# Reading a binder interface on a molybdopterin synthase sulfur carrier subunit

What is the target? It is the molybdopterin synthase sulfur carrier subunit from a Poribacteria bacterium, possibly only one domain of it. Proteins of this family carry the sulfur used to build the molybdenum cofactor.

Target sequence: MQVTVRCSGQLRAALETSSLGLDLPAGTTVAEAIAAMADDHGARIRSMLLDDSGAVQRTLVVAVGSAQVTDPTAHSLADGDTLTVLHPISGG

Where does the binder sit? It faces a patch of strands and loops on the target. Val61, Ala63, Leu86 and Pro88 offer nonpolar surface, Arg6, Arg12 and Arg58 bring positive charge, and the loop from Gly65 to Gln68 adds small and polar groups. The binder is an 85-residue minibinder that meets this patch mainly with its helices 2 and 3.

Starting binder sequence: SDGLSEEENLALLAIILRAAENWRRDFKKLYSDPNLQEMADVIYELTAKAVKEVAEAGPTSKSVREALDNFLRLRAKGYEIARMQ

Folding the sequences together gives this model.
């Protein structure tokens, strides 16, 4: 299953790209996709995406297609989906 | 149930889009932080995309309601994040 992640805000700056492709198992949730992304990109990126408990940061704006995602653990992704992840808060 | 014509539903979509546009403008006047400015632009873009998709699919009262709710949740998230600054 192929998902395109649109990276915006501070996440785009930190990754130095506005877009990533993910190859994920069928039925992967938004939370699992973000966790996979966190695992692949080092501690700074991980801390932008996940809190200390491993949950998706509440400071992110997350959408699949045009639809805002309120619970990333309950939203399953489909092949060809675009996942928008916006990190709008400056880290100081 | 669907009590509104397609024309009436299209008019409601136009109202939602205008509300999102007005919100983006007003939000950007309140918050000068470039990251919050970009957030407002993305929230507007997601709302505009949802409105366009509903309009093109033949809008119903349900799909118009869903587009409105999507904007309202994005707007609420935008304010929540701004208060963390």
């Amino acid at each position: 299953m192929q998902v395109t992640v649109r990276c915006s805000g501070q996440l785009r700056a930190a990754l130095e790209t506005s877009s990533l492709g993910l190859d994920l198992p069928a039925g992967t949730t938004v939370a699992e996709a973000i966790a996979a992304m966190a695992d692949d990109h080092g501690a700074r990126i991980r801390s932008m995406l996940l809190d200390d408990s491993g949950a998706v940061q509440r400071t992110l704006v997350v959408a699949v297609g045009s639809a805002q995602v309120t619970d990333p653990t309950a939203h399953s992704l489909a092949d060809g989906d675009t996942l928008t992840v916006l990190h709008p808060i400056s880290g100081g | 149930s669907d009590g509104l014509s397609e024309e009436e539903n299209l008019a409601l979509l136009a109202i939602i889009l205008r509300a999102a546009e007005n919100w983006r403008r007003d939000f950007k006047k309140l918050y000068s932080d470039p990251n919050l400015q970009e957030m407002a632009d993305v929230i507007y873009e997601l709302t505009a995309k949802a409105v366009k998709e509903v309009a093109e699919a033949g809008p119903t009262s349900k799909s118009v309601r869903e587009a409105l709710d999507n904007f309202l949740r994005l707007r609420a998230k935008g304010y929540e994040i701004a208060r963390m600054q």

How is each change judged? Both the structures and the shifts in binding are computed by a model that rates predicted interfaces; nothing here is measured. Each variant is compared with the parent sequence, meaning the best design so far.

## 1. Ala50→Met

What happens when a small residue on helix 2 becomes a long, nonpolar one? In the parent sequence, binder Ala50 makes only slight contact with target Ser66.

The edit is predicted to be advantageous, and Met50 joins the parent sequence. Met50 now rests against target Ser66 and Ala67. The likely reason is size: the longer side chain covers surface that alanine cannot reach.

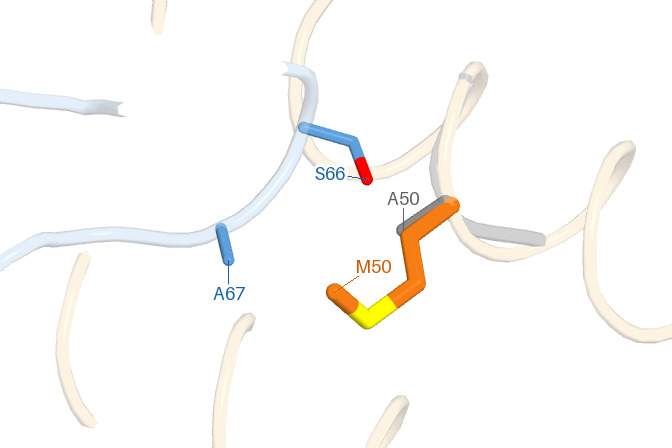
Binder Ala50→Met, with the old side chain in gray, the new one in orange and target residues Ser66 and Ala67 in blue. Throughout, dashed lines are the polar contacts of just the one model drawn; only those that persist from model to model count as bonds in the text.

## 2. Leu46→Pro

Can helix 2 accept a proline in the middle of the interface? Binder Leu46 sits against target Ala63, a small nonpolar strand residue.

This edit is predicted to be severely damaging, so Leu46 stays. Pro46 cannot be placed with confidence, and its contacts are therefore unknown. Proline generally disrupts helices, which probably accounts for much of the fall.

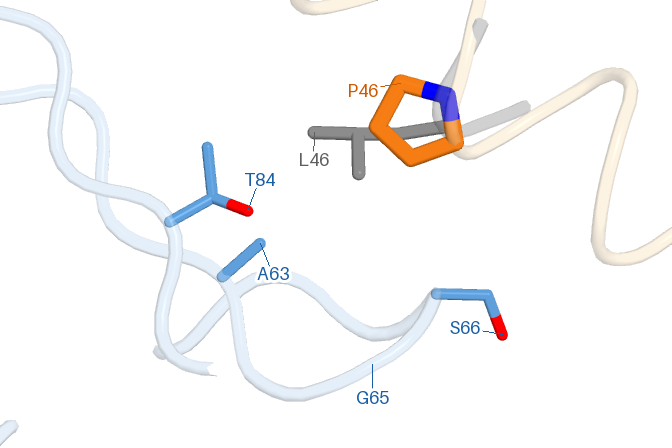
Binder Leu46→Pro, shown with target residues Ala63, Gly65, Ser66 and Thr84.

## 3. Arg73→Glu

Does reversing a charge on helix 3 matter? Binder Arg73 only brushes target Gln68 and Thr70.

The model sees almost no difference: the edit is tolerated, and the parent sequence keeps Arg73. Glu73 does form a hydrogen bond to target Thr70. Such a bond may merely replace one with water, which would explain why it brings no visible gain.

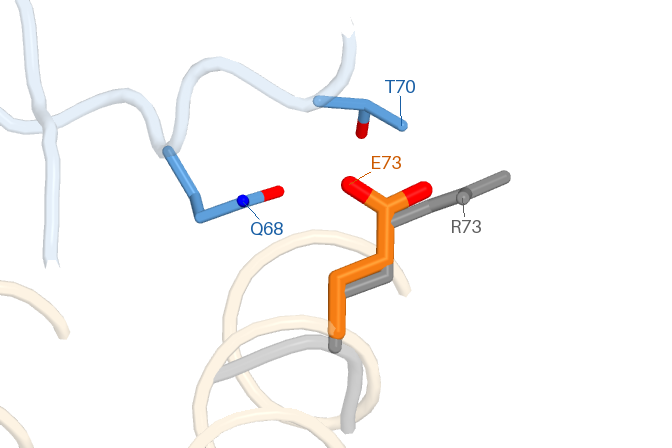
Binder Arg73→Glu, shown with target residues Gln68 and Thr70.

## 4. Met39→Phe

Would an aromatic ring serve better than methionine on helix 2? Binder Met39 lies against target Val61, Leu86 and Pro88, three nonpolar neighbors.

Predicted binding drops sharply, making this a strongly damaging edit, and Met39 remains. Phe39 still reaches all three residues, so the contact list alone does not explain the loss. Elsewhere, binder Glu38 gains contact with target Ser8 while binder Ile81 loses Thr59. The bulky, rigid ring may simply fit this spot less well than flexible methionine.

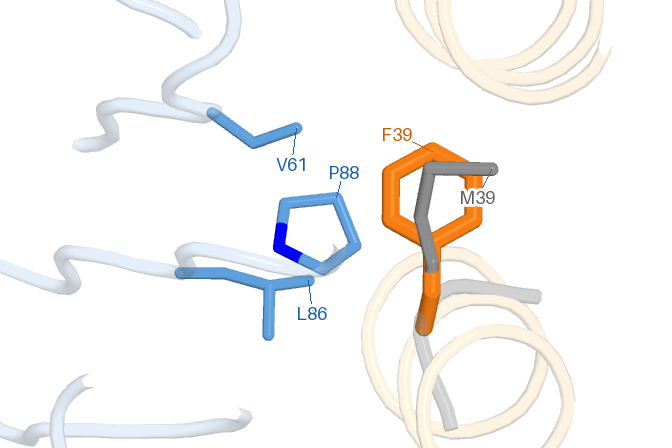
Binder Met39→Phe, shown with target residues Val61, Leu86 and Pro88.

## 5. Glu38→Val

What if a charged residue on helix 2 gives way to a nonpolar one? The side chain of binder Glu38 forms a salt bridge with target Arg12 and a hydrogen bond to the backbone of target Gly9.

The edit is predicted to be damaging, and the parent sequence holds on to Glu38. Val38 comes only lightly near target Gly9 and Leu86. Valine has no charge to pair with arginine, so the lost polar contacts are the likely cause.

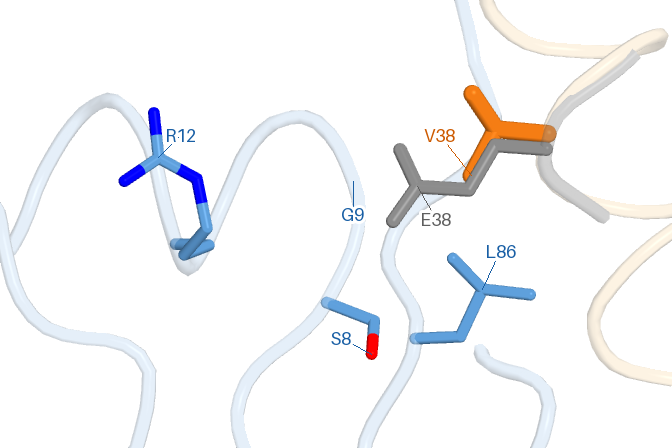
Binder Glu38→Val, shown with target residues Ser8, Gly9, Arg12 and Leu86.

## 6. Met50→Gln

Does position 50 need a nonpolar side chain, or just a long one? Binder Met50, carried forward from the first variant, covers target Ser66 and Ala67.

Glutamine here is predicted to be highly damaging, and Met50 is retained. Gln50 keeps its contact with target Ser66 but loses Ala67. The two side chains are similar in length, so polarity is the likelier culprit, with the amide poorly matched to nonpolar Ala67.

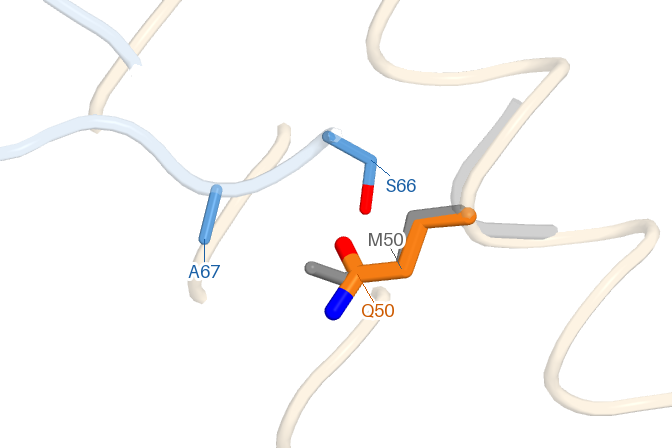
Binder Met50→Gln, shown with target residues Ser66 and Ala67.

## 7. Leu46→Val with Arg73→Ser

How does the interface respond when two side chains shrink together? Binder Leu46 rests on target Ala63, while Arg73 lightly touches target Gln68 and Thr70.

The pair is predicted to be strongly damaging, and neither edit is kept. Neither new side chain has a reliable modeled position. The smaller Val46 may fill the space near Ala63 less well, but the two edits were not separated, so the blame cannot be assigned.

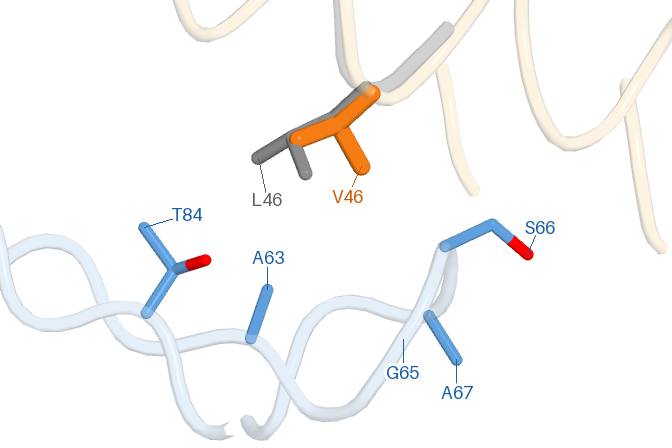
Binder Leu46→Val, shown with target residues Ala63, Gly65, Ser66, Ala67 and Thr84.

## 8. Trp23→Phe

Can an edit on helix 1, away from the target, change the outcome? Binder Trp23 has no steady contact with the target.

The variant comes out level with the parent sequence, so the edit is tolerated but not adopted. Phe23 makes no steady target contact either. Binder Glu38 picks up target Ser8 and binder Ile81 drops Thr59, yet these shifts leave the prediction essentially unmoved. An aromatic residue replacing another, away from the interface, plausibly changes little.

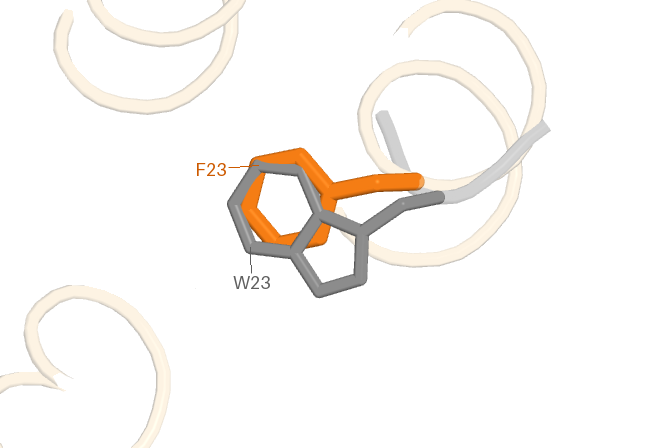
Binder Trp23→Phe, with no target residue close enough to be drawn.

## 9. Ile81→Leu

Does the shape of a nonpolar side chain matter on helix 3? Binder Ile81 lies against target Thr59, Pro88 and Ile89.

Leucine is predicted to be advantageous, and Leu81 enters the parent sequence. It keeps target Thr59 and Pro88 but loses Ile89, so a count of neighbors would not have foretold the gain. Leucine branches differently from isoleucine at the same size, and that shape may suit the site better.

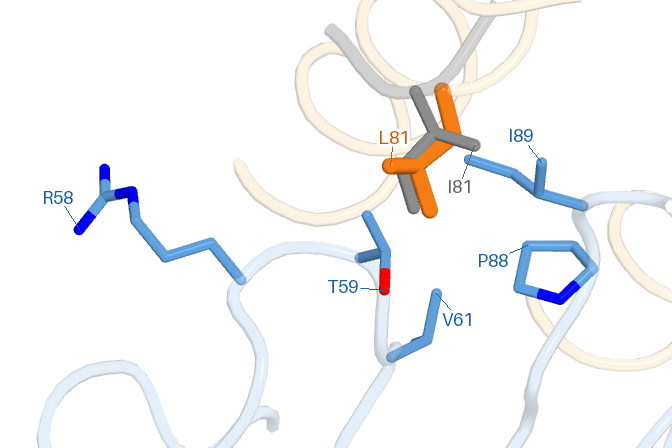
Binder Ile81→Leu, shown with target residues Arg58, Thr59, Val61, Pro88 and Ile89.

## 10. Met39→Leu

If phenylalanine is one alternative to methionine at position 39, how does leucine compare? Binder Met39 still covers target Val61, Leu86 and Pro88.

This edit, too, is predicted to be damaging, though less severely than phenylalanine was, and Met39 stays. Leu39 keeps target Leu86 and Pro88 but gives up Val61. Leucine is also nonpolar, so its shorter reach is the probable weakness.

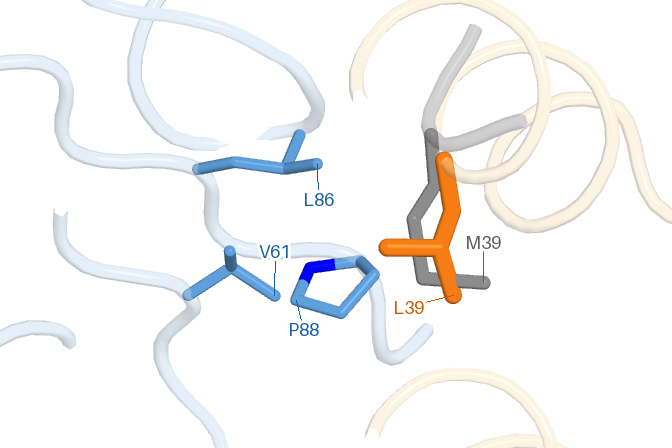
Binder Met39→Leu, shown with target residues Val61, Leu86 and Pro88.

## 11. Leu81→Phe

Is there room for a larger side chain at position 81? Binder Leu81, now part of the parent sequence, touches target Thr59 and Pro88.

The edit is predicted to be severely damaging, so Leu81 remains. Phe81 retains both contacts and adds target Val61. Meanwhile binder Met39 loses Val61 and Pro88, and binder Asn35 loses Pro88. The ring's bulk probably displaces these neighbors, costing more than it brings.

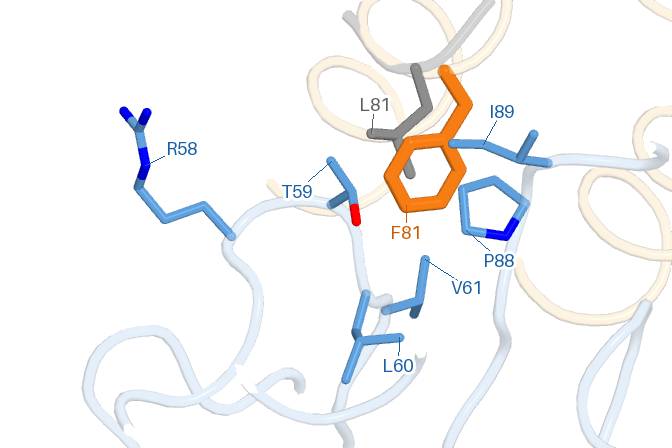
Binder Leu81→Phe, shown with target residues Arg58, Thr59, Leu60, Val61, Pro88 and Ile89.

## 12. Asn70→Arg

Could a long, charged side chain replace a compact polar one on helix 3? The side chain of binder Asn70 hydrogen-bonds to the backbone of target Ser66 and Gln68.

A steep predicted loss marks this edit as highly damaging, and Asn70 is kept. Arg70 has no dependable modeled placement. Its greater size and charge probably prevent it from reproducing asparagine's hydrogen bonds.

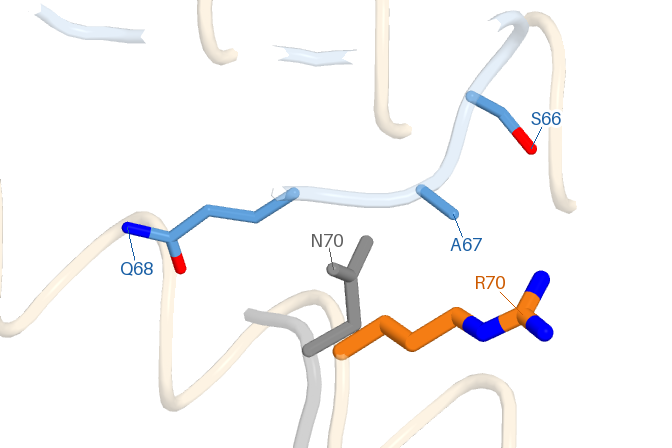
Binder Asn70→Arg, shown with target residues Ser66, Ala67 and Gln68.

## 13. Leu74→Val

What does trimming a nonpolar side chain do at position 74? Binder Leu74 sits against target Gln68.

The shorter residue is predicted to be strongly damaging, and the parent sequence keeps Leu74. Val74 still meets target Gln68, but binder Met39 loses its contact with Val61. Valine's smaller size may leave this part of the interface less well filled.

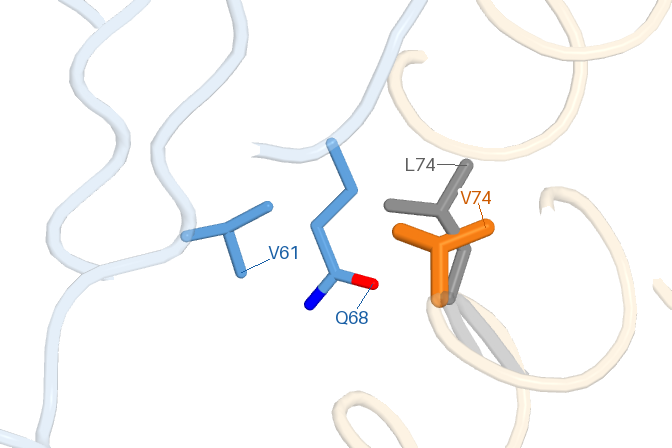
Binder Leu74→Val, shown with target residues Val61 and Gln68.

## 14. Glu38→Val, again

Does the earlier result at position 38 hold now that the parent sequence carries Leu81? Binder Glu38 still pairs with target Arg12 and hydrogen-bonds to the backbone of target Gly9.

It holds, and the predicted harm is greater: this time the edit is severely damaging, and Glu38 stays. Val38 lightly approaches target Ser8, Gly9 and Leu86, and binder Met84 loses Thr59. The missing charge remains the likely reason, though the contacts do not show why the drop is larger.

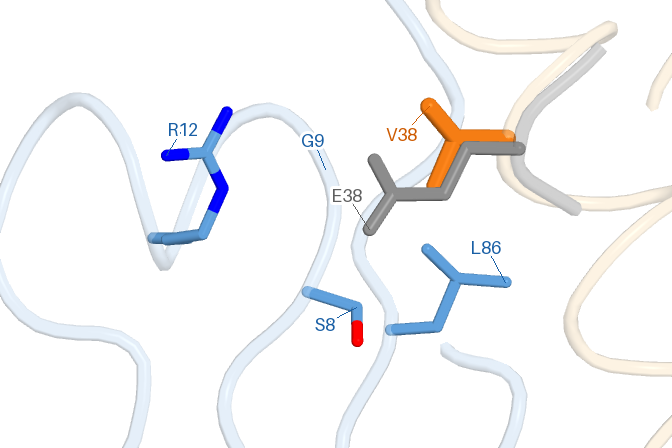
Binder Glu38→Val in the later parent sequence, shown with target residues Ser8, Gly9, Arg12 and Leu86.

## 15. Ser32→Gly

Does a loop residue outside the interface have any influence? Binder Ser32 makes no steady target contact.

The prediction barely moves; the edit is tolerated, and Ser32 remains. Gly32 also has no steady contact, although binder Met84 loses target Thr59. A small residue replaced by a smaller one, away from the target, would be expected to matter little.

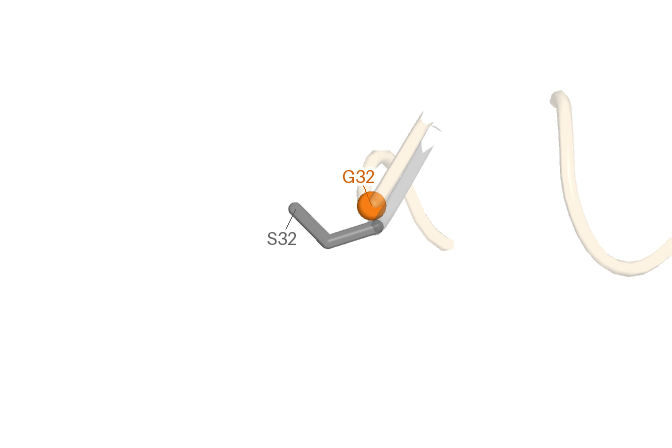
Binder Ser32→Gly, with no target residue close enough to be drawn.

## 16. Leu36→Met with Leu74→Phe

What do two larger nonpolar side chains do together? Binder Leu36, on helix 2, just grazes target Pro88, while binder Leu74, on helix 3, rests against target Gln68.

The pair is predicted to be advantageous, and both edits are carried forward. Met36 now sits firmly against target Pro88. Phe74 covers target Val61, Ala63 and Gln68, and its backbone hydrogen-bonds to Gln68. Binder Leu46 loses Ala63. Added nonpolar surface is a plausible reason, but the share owed to each edit is unknown.

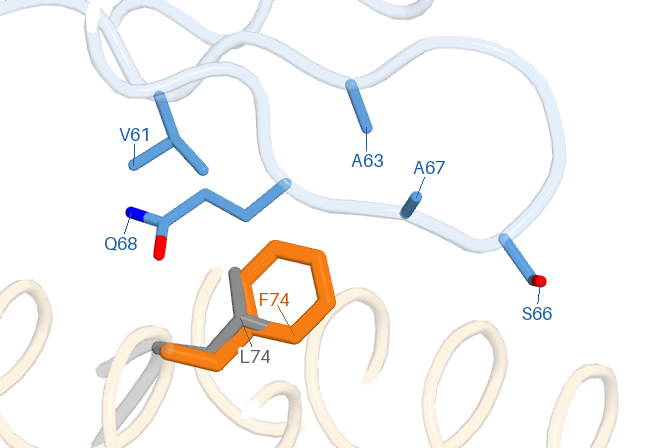
Binder Leu74→Phe, shown with target residues Val61, Ala63, Ser66, Ala67 and Gln68.

## The best design and what this target wants

Which sequence comes out on top? It is the last parent sequence, with Met36, Met50, Phe74 and Leu81. Its binding is predicted to be far better than the starting design's, and its interface is modeled with confidence. Whether it binds in reality is unknown.

Final binder sequence: SDGLSEEENLALLAIILRAAENWRRDFKKLYSDPNMQEMADVIYELTAKMVKEVAEAGPTSKSVREALDNFLRFRAKGYELARMQ

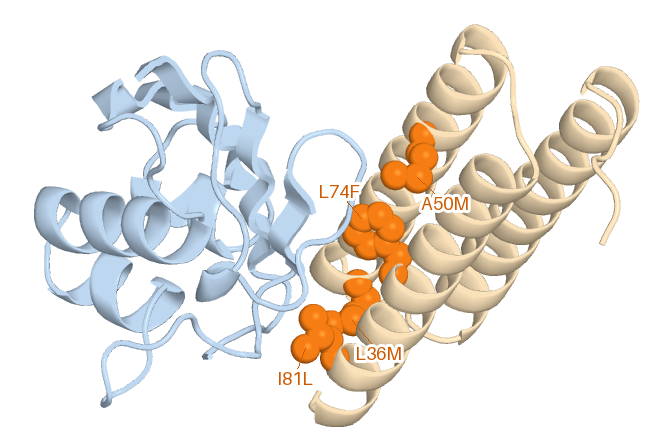
The whole final complex, with the target in pale blue, the binder in pale orange and the side chains that differ from the start as orange spheres.

What do the predictions favor in the nonpolar part of the interface? They favor side chains matched in size and shape to each position. Methionine is preferred at 39 over both phenylalanine and leucine, and at 50 over alanine and glutamine. Leucine is preferred at 81 over isoleucine and phenylalanine. Position 74 loses with valine, while phenylalanine appears in a winning pair, so a larger group seems welcome there. Met36 shares that uncertainty. At 46, leucine is the safe choice: proline is predicted to be harmful, while valine was tried only alongside another edit.

Where are polar groups needed? Glu38 should stay acidic opposite target Arg12, since valine loses both times. Asn70 suits the backbone of target Ser66 and Gln68, where arginine fails. Glu45, beside target Arg6, also forms a salt bridge, but no variant tests it.

What is best avoided? The predictions warn against proline within helix 2, bulky rings at 39 or 81, and the loss of polar partners at 38 or 70. Arg73→Glu, Trp23→Phe and Ser32→Gly change little, so those positions appear to offer more freedom, at least for these edits.